Nanobody substitutions at the interface with a DUF302 domain-containing protein

The target was a DUF302 domain-containing protein, or possibly one domain of it: MKRLMTAAAAALIAATPALADFEERRSTDDVATVMDRLEAAVNTAGATVFARVNHGAGAVSVDMELVDAELLVFGNPMLGTPALQDDIRAGLMLPLRVLVYADGEGSVITWETPEGMFDGLEIAAEAPYLERMNGALNNLTAAAAGE

The starting nanobody, numbered sequentially rather than by an antibody scheme: EVQLLESGGGLVQAGDSLRLSCAASGRTFVIEAMGWFRQAPGKEREFVAAIDLFSGSTYYADSVKGRFTISRDNAKNTVYLQMNSLKPEDTAIYYCAALGLFPKTDRIYPGSYDYWGQGTQVTVSS

This is the structural model for those sequences.
């Protein structure tokens, strides 16, 4: 007996949800106020601010519309260097970054988790600097939110 | 600035228990861990215990493991050191300390800690 039935099982390719490793906090204050607090908190905590990028001003300079949005780039080599030692490609994701943008009546503060930021690198899930980066990001963004 | 206020020290007998508290106030967003050091007369300040404020991970000196327990109440910015089975060798001034977000070295070294309390005396008589 010849078995020739090709059951074309339609493989249901379950789309694996992309790991959305963005965290956020909300503030009732405007972007500039939240960014000023974030920058002050970063400086007070002993980190270095490398850049404060005003995306909104960039859009205005070319006559385009954008909600208020600013990015702070900051770090401390005591925290970042161990990650770079494990995988130098972490230098694409470091220093740390926090974005603040207008949403409705206030602002959203958002950042990548360190785990998501280093996904695909040779960085162990239990590396102690991940916990430290998470702690720093959570403390500094809470201060920025006015918490 | 961060202020640390210890309480709970005193005079007890060997085998007794004591609970120390340390409350942090001020700009507490700059600290990631709190802990305890102790200093007996004529000796160097030594690490006792620490707790990470975000993760809750705990660390103990070998001399106190199994006898001391550090815990936290983040809502009150307070850490506790439960000291059981106290020995005369535990007699010291106990200092609360807080670790900044970017410490230079390991949490067992006093030089890594940016903020210190004034200390509380624990005396264990035989």
């Amino acid at each position: 007996m010849k078995r020739l039935m090709t059951a074309a099982a339609a493989a249901l390719i379950a789309a694996t949800p992309a790991l959305a490793d963005f965290e956020e906090r909300r503030s009732t204050d405007d972007v500039a106020t939240v960014m000023d607090r974030l920058e002050a908190a970063v400086n007070t905590a002993g980190a270095t601010v490398f850049a404060r990028v005003n995306h909104g001003a960039g859009a205005v300079s070319v006559d385009m519309e954008l909600v208020d949005a600013e990015l702070l780039v900051f770090g401390n080599p005591m925290l970042g260097t161990p990650a770079l030692q494990d995988d130098i490609r972490a230098g694409l994701m470091l220093p740390l970054r926090v974005l603040v943008y207008a949403d409705g009546e206030g602002s959203v503060i958002t950042w990548e988790t360190p785990e998501g930021m280093f996904d695909g690198l040779e960085i162990a899930a239990e590396a102690p600097y991940l916990e430290r980066m998470n702690g720093a990001l959570n403390n500094l963004t809470a201060a920025a939110a006015g918490e | 600035e961060v202020q640390l206020l210890e309480s709970g020290g005193g005079l007890v007998q060997a085998g007794d228990s004591l609970r120390l508290s340390c409350a942090a106030s001020g700009r507490t967003f700059v600290i990631e861990a709190m802990g305890w050091f102790r200093q007996a007369p004529g000796k160097e300040r030594e690490f006792v215990a620490a707790i990470d404020l975000f993760s809750g991970s705990t660390y103990y000196a070998d001399s106190v493991k199994g006898r001391f327990t550090i815990s936290r109440d983040n809502a009150k910015n307070t850490v506790y050191l439960q000291m059981n089975s106290l020995k005369p060798e535990d007699t010291a001034i106990y200092y609360c300390a807080a670790l900044g977000l970017f410490p230079k070295t390991d949490r067992i070294y006093p030089g890594s800690y940016d903020y210190w309390g004034q200390g509380t005396q624990v005396t264990v008589s035989s």

Every structure and binding outcome below came from computation, and none was measured in an experiment.

The first candidate carried F29M in CDR1 and P103L in CDR3. Introducing the pair sharply lowered predicted binding relative to the parent, meaning the best design so far, here the starting nanobody. F29 had rested against target A41, T44 and A143 and made a backbone hydrogen bond to N139, while P103 only grazed target M78. The candidate could not be placed reliably on the target. Trading a rigid ring for flexible methionine may have loosened the fit, but the two substitutions were not tested separately.

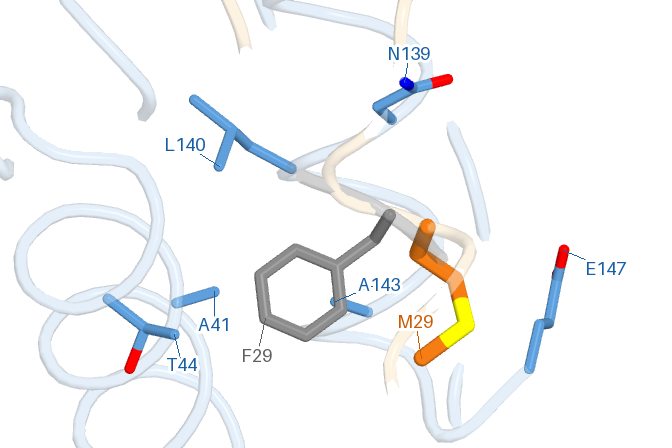
F29M overlaid on the parent's pose near target A41, T44, N139 and A143, with the old side chain gray, the new one orange and target residues blue. Dashes in these pictures mark polar contacts in a single prediction; the text goes by what most predictions agree on, which may be fewer bonds.

Next came F102D in CDR3, and the takeaway was that predicted binding deteriorated badly. The phenylalanine had lain across target A45, G46, A47, N76 and L79, a mostly nonpolar patch. With aspartate, no dependable binding mode emerged. A short, charged side chain probably covered little of that surface and was costly to strip of water.

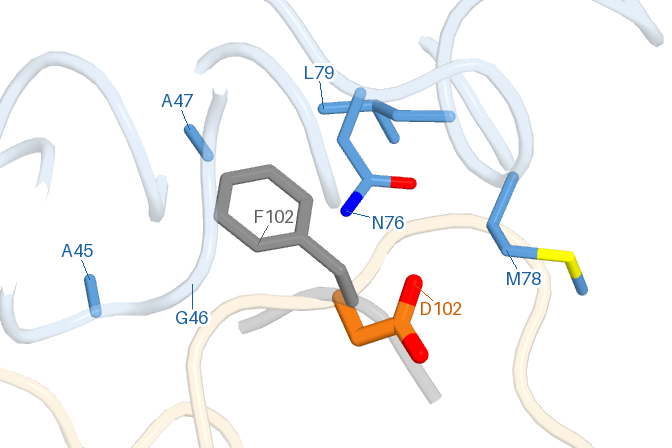
F102D overlaid on the parent's pose, beside target A45, G46, A47, N76 and L79.

According to the prediction, the neighboring L101R variant bound far worse than the parent. Leucine had fitted against A45, A136 and L140, all on target helices, and the arginine version found no convincing placement. Those hydrophobic residues offered nothing to balance a positive charge, which likely made a long, basic side chain a poor match.

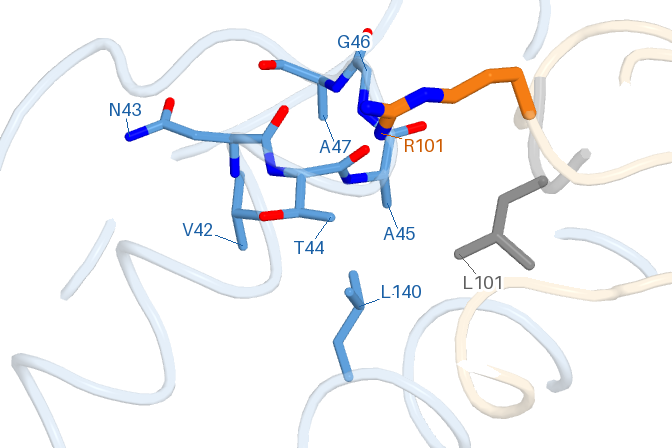
L101R overlaid on the parent's pose, near target A45, G46, A47 and L140.

The fourth candidate combined F29N, I31Q and E32D in CDR1 with R107Y in CDR3. For this binder, the set greatly hindered predicted binding. In the parent, I31 had a backbone hydrogen bond to target N139, E32 brushed target R132, and R107 sat near that same positively charged arginine. The new complex was too uncertain to read contacts from. Replacing the F29 ring with a small polar amide was a plausible cause, and any benefit from removing the charge repulsion was hidden among the other changes.

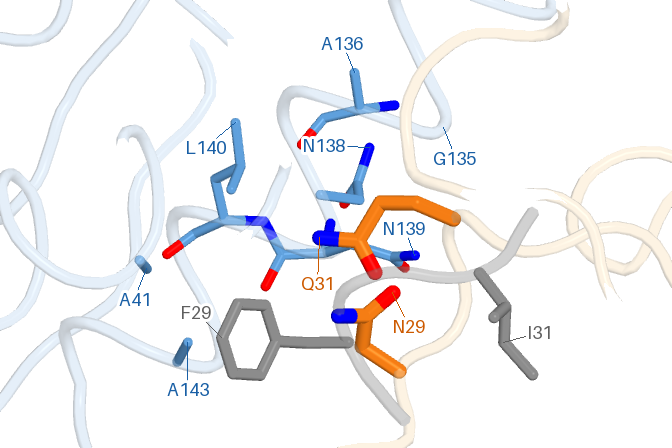
F29N and I31Q overlaid on the parent's pose, with target A41, G135, A136, N139 and A143.

Introducing R27N in CDR1 together with T105S in CDR3 raised predicted binding. R27 had leaned on target T44, whereas the shorter asparagine hardly reached it. Neither threonine nor serine at binder position 105 held a consistent contact at this stage, so the contacts did not explain the gain. Both substitutions were carried into the new parent.

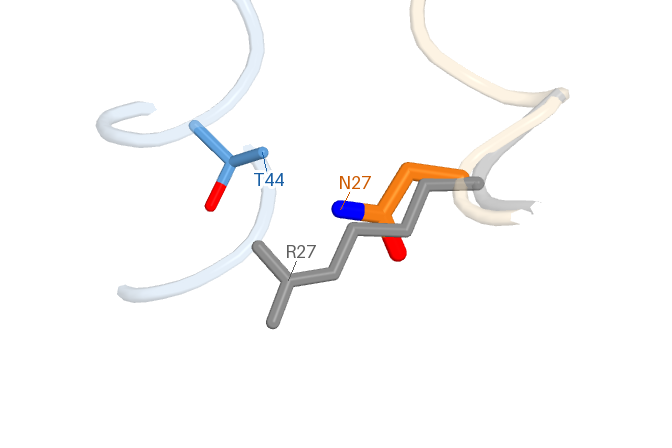
R27N beside target T44.

The sixth candidate brought N27L and F29Y in CDR1, F54Q in CDR2 and L99Y in CDR3. The upshot was a steep fall in computed binding, with no trustworthy pose. N27 and L99 had only skimmed target T44 and R132, respectively. The two phenylalanines had more to lose, F29 at its alanine-rich patch and F54 along target N134, G135 and N138. An added hydroxyl at 29 or a missing ring at 54 could each have hurt, but neither was isolated.

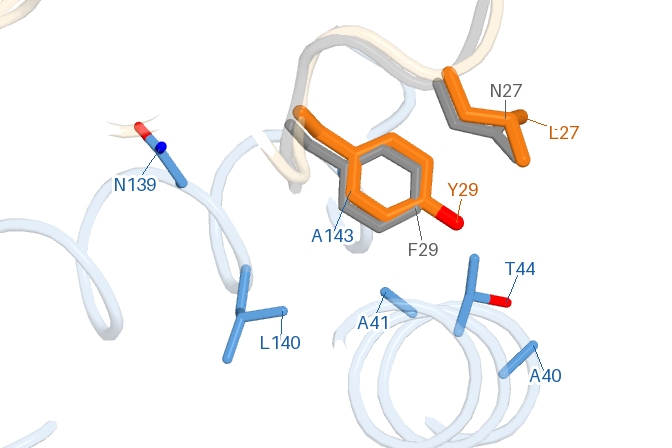
F29Y and N27L with target A40, A41, T44, N139, L140 and A143.

The next variant, P103G in CDR3, was predicted to bind far better than the parent. Proline had been pressing against target R132, and glycine made a backbone hydrogen bond to it instead. Binder L101 also gained a backbone hydrogen bond to R132, binder E32 settled against that arginine, and F29 reached target L140, although F102 lost its contact with target G46. Proline restricts the backbone and glycine frees it, so the loop may have been able to turn its main chain toward the arginine. P103G was kept.

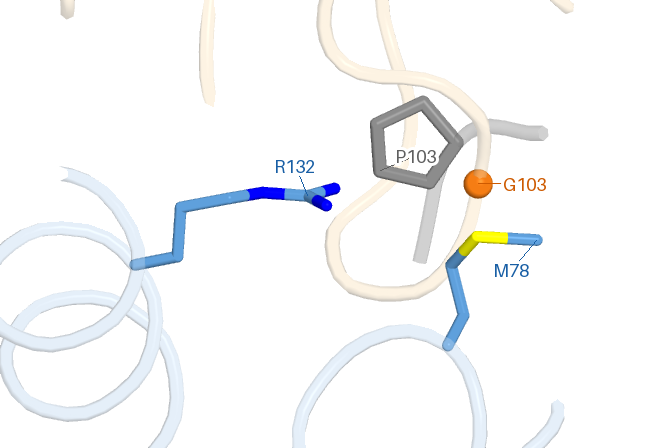
P103G with target M78 and R132.

The eighth candidate was F54I in CDR2, which severely hindered modelled binding. Phenylalanine had spanned target N134, G135 and N138, while isoleucine touched only G135. A glycine in a helix leaves a shallow, exposed spot where a flat ring can lie. Isoleucine is hydrophobic too, so its shorter, branched shape was the likely problem.

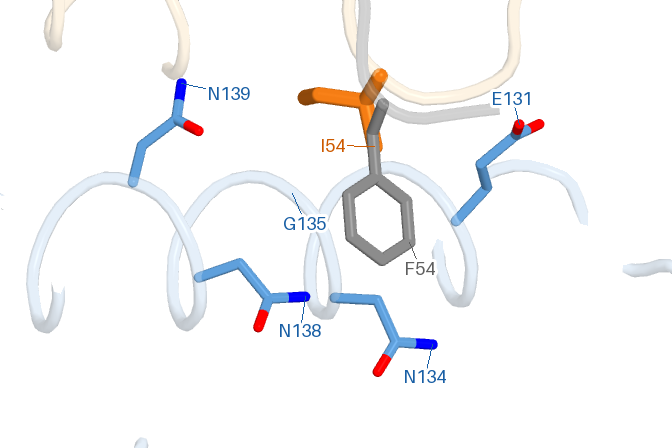
F54I near target E131, N134, G135, N138 and N139.

Introducing I31F in CDR1, D52Q and F54Y in CDR2, and I108Y in CDR3 raised predicted binding. D52 had sat close to the like-charged target E131, and neutral glutamine now rested against that glutamate. Y54 preserved the ring's contacts with target N134, G135 and N138, F31 kept the backbone hydrogen bond to target N139, and position 108 had no lasting contact before or after. Binder R107 was also no longer close to target R132. Reduced charge repulsion was a reasonable explanation, though no single substitution could take the credit. All four passed into the new parent.

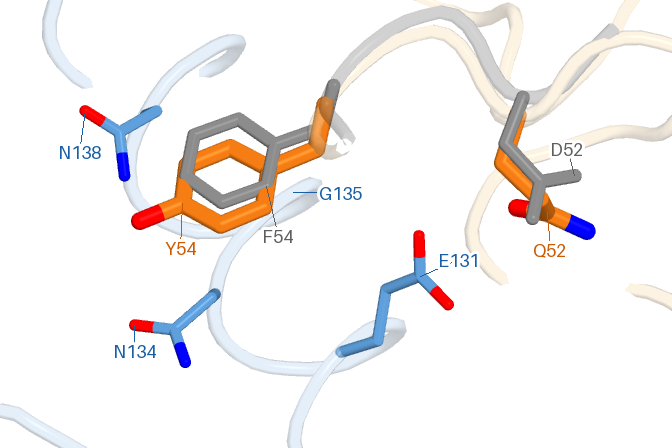
F54Y and D52Q with target E131, N134, G135 and N138.

For the tenth candidate, E32H with G103E, the takeaway was that predicted binding deteriorated greatly. In the parent, E32 formed a salt bridge with target R132. Histidine still touched the arginine and hydrogen-bonded to it, but the salt bridge was gone. E103 retained the backbone hydrogen bond to R132. Elsewhere, binder F102 lost target L140, S105 swapped its packing against R132 for a hydrogen bond, and F29 and K104 picked up target N139 and M78, respectively. Losing the charge pair, glycine's flexibility or both probably outweighed the new contacts.

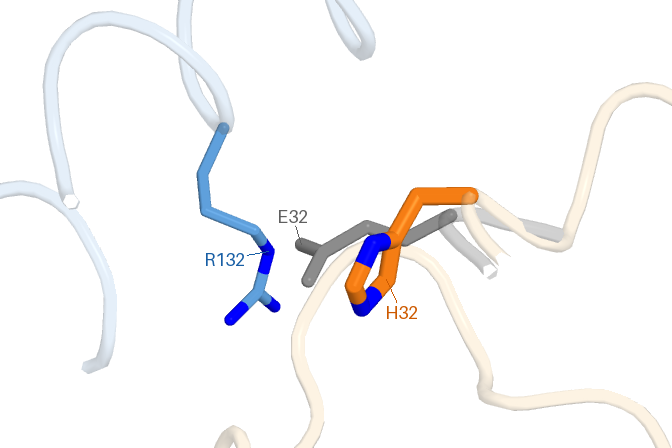
E32H beside target R132.

According to the prediction, the variant carrying F29V and L101M bound much worse than the parent. Valine kept the backbone hydrogen bond to target N139 and lay against that residue, but gave up the ring's contacts with A41, T44, L140 and A143. Binder N27 also came away from T44. Methionine preserved leucine's contacts and added target A45, which pointed to the smaller side chain at 29 as the likelier cause, without showing that L101M was harmless.

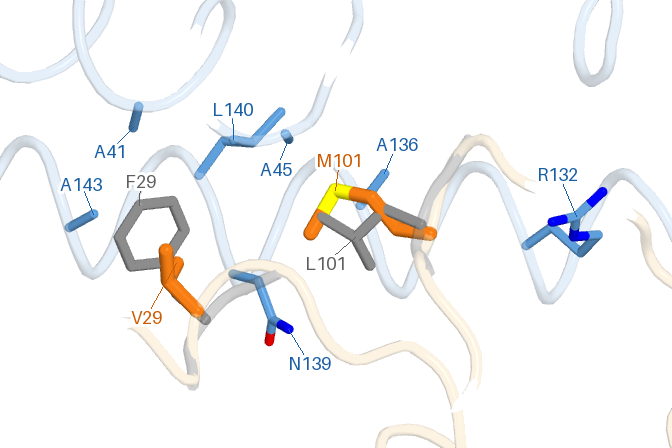
L101M and F29V with target A41, A45, R132, A136, N139, L140 and A143.

The twelfth candidate combined F29Y, Y54L, G103Y and S105R. Together they strongly hindered predicted binding and left the nanobody without a credible placement. There were several possible reasons. Y29 brought a hydroxyl to a largely nonpolar patch, and L54 removed the ring over target G135. G103 and S105 had both contacted target R132, where tyrosine added bulk and arginine added a like charge.

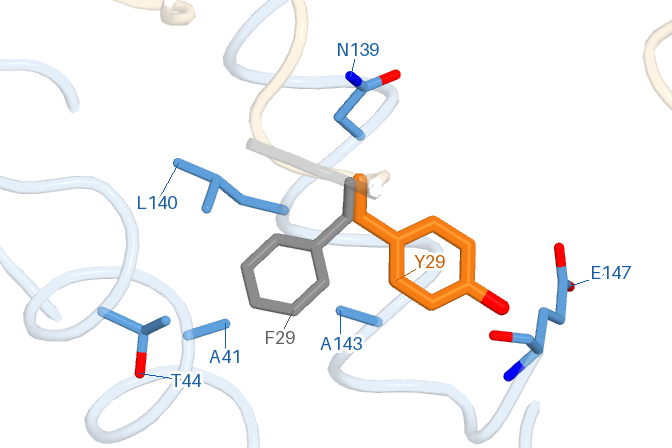
F29Y overlaid on the parent's pose, near target A41, T44, N139, L140 and A143.

Introducing F31N and F102T lowered expected binding by a wide margin, and no reliable complex was obtained. F31 had contributed a backbone hydrogen bond to target N139, as isoleucine had before it. F102, by contrast, now covered target A45, A47, N76, L79, A136 and L140. Threonine was probably too small and polar to replace it, in line with F102D, although F31N may have contributed.

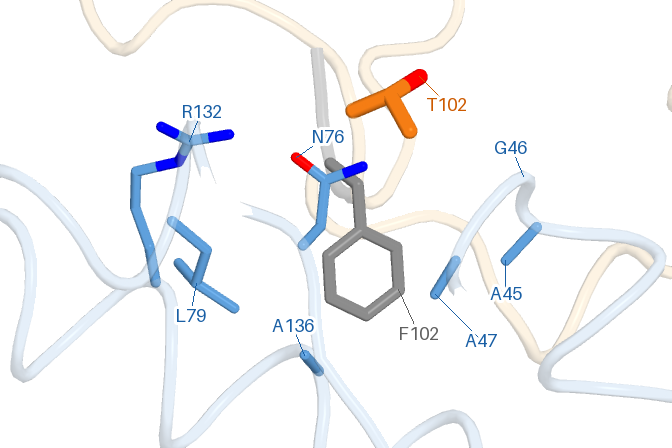
F102T with target A45, A47, N76, L79 and A136.

With N27G alone, the upshot was that predicted binding declined. In this parent, N27 lay against target T44, and glycine made no persistent contact. Losing that contact or loosening CDR1 could have been responsible. Touching T44 was unlikely to be the whole story, since the original arginine had touched it too.

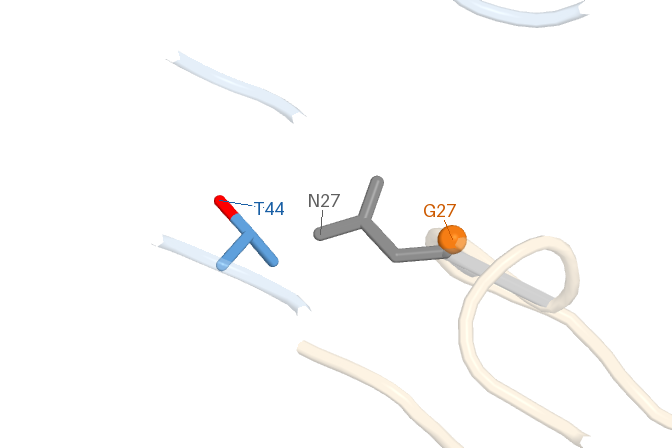
N27G beside target T44.

The G100P variant, changed in CDR3, was predicted to bind about as well as the parent. Glycine and proline both made only glancing contact with target R132, and binder F29 gained some packing against target N139. The loop apparently tolerated a constrained backbone at 100 better than at 103. The substitution was not carried forward.

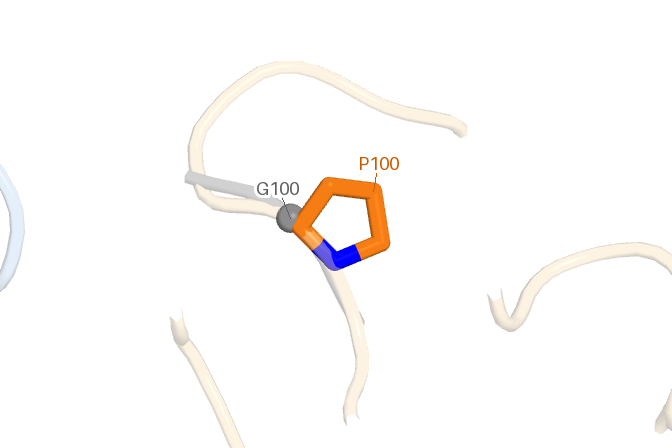
G100P, with no target residue near enough to be drawn.

The best design overall was the ninth candidate, which carried R27N, I31F, D52Q, F54Y, P103G, T105S and I108Y. It had a confidently modelled interface and was predicted to bind far better than the starting nanobody.

Its sequence: EVQLLESGGGLVQAGDSLRLSCAASGNTFVFEAMGWFRQAPGKEREFVAAIQLYSGSTYYADSVKGRFTISRDNAKNTVYLQMNSLKPEDTAIYYCAALGLFGKSDRYYPGSYDYWGQGTQVTVSS

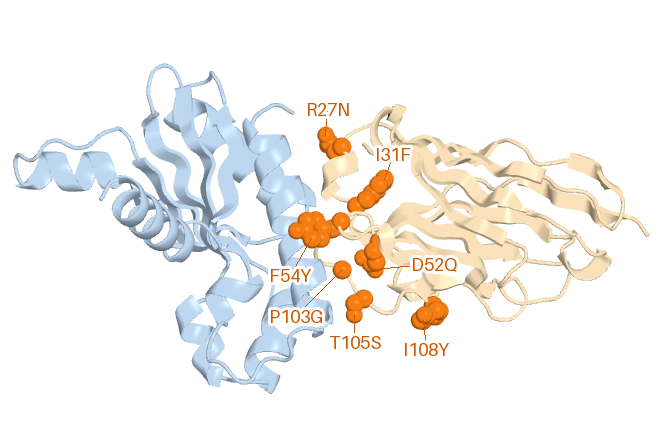
The whole final complex, with the target pale blue, the binder pale orange and the side chains that differ from the start as orange spheres.

Taken together, the predictions favored large hydrophobic side chains at binder positions 29, 101 and 102, covering the target's nonpolar surface around A41, A45, L79, A136, L140 and A143. Single substitutions supported leucine at 101 and phenylalanine at 102 over charged replacements. The case for phenylalanine at 29 was consistent but rested on combined changes. At binder position 54, they favored an aromatic ring, phenylalanine or tyrosine, over target G135.

Around the target's charged pair, E131 and R132, the predictions most clearly favored glycine at binder position 103, with the CDR3 backbone hydrogen-bonding to R132. With less certainty, they favored glutamate at 32 to pair with that arginine and neutral glutamine at 52 beside E131, to which binder S55 hydrogen-bonded. Asparagine was preferred to glycine at 27. The things to avoid, as computed, were charge at 101 or 102, smaller or more polar residues at 29 or 102, a nonaromatic residue at 54, a rigid or bulky one at 103, and probably like charges facing target E131 or R132.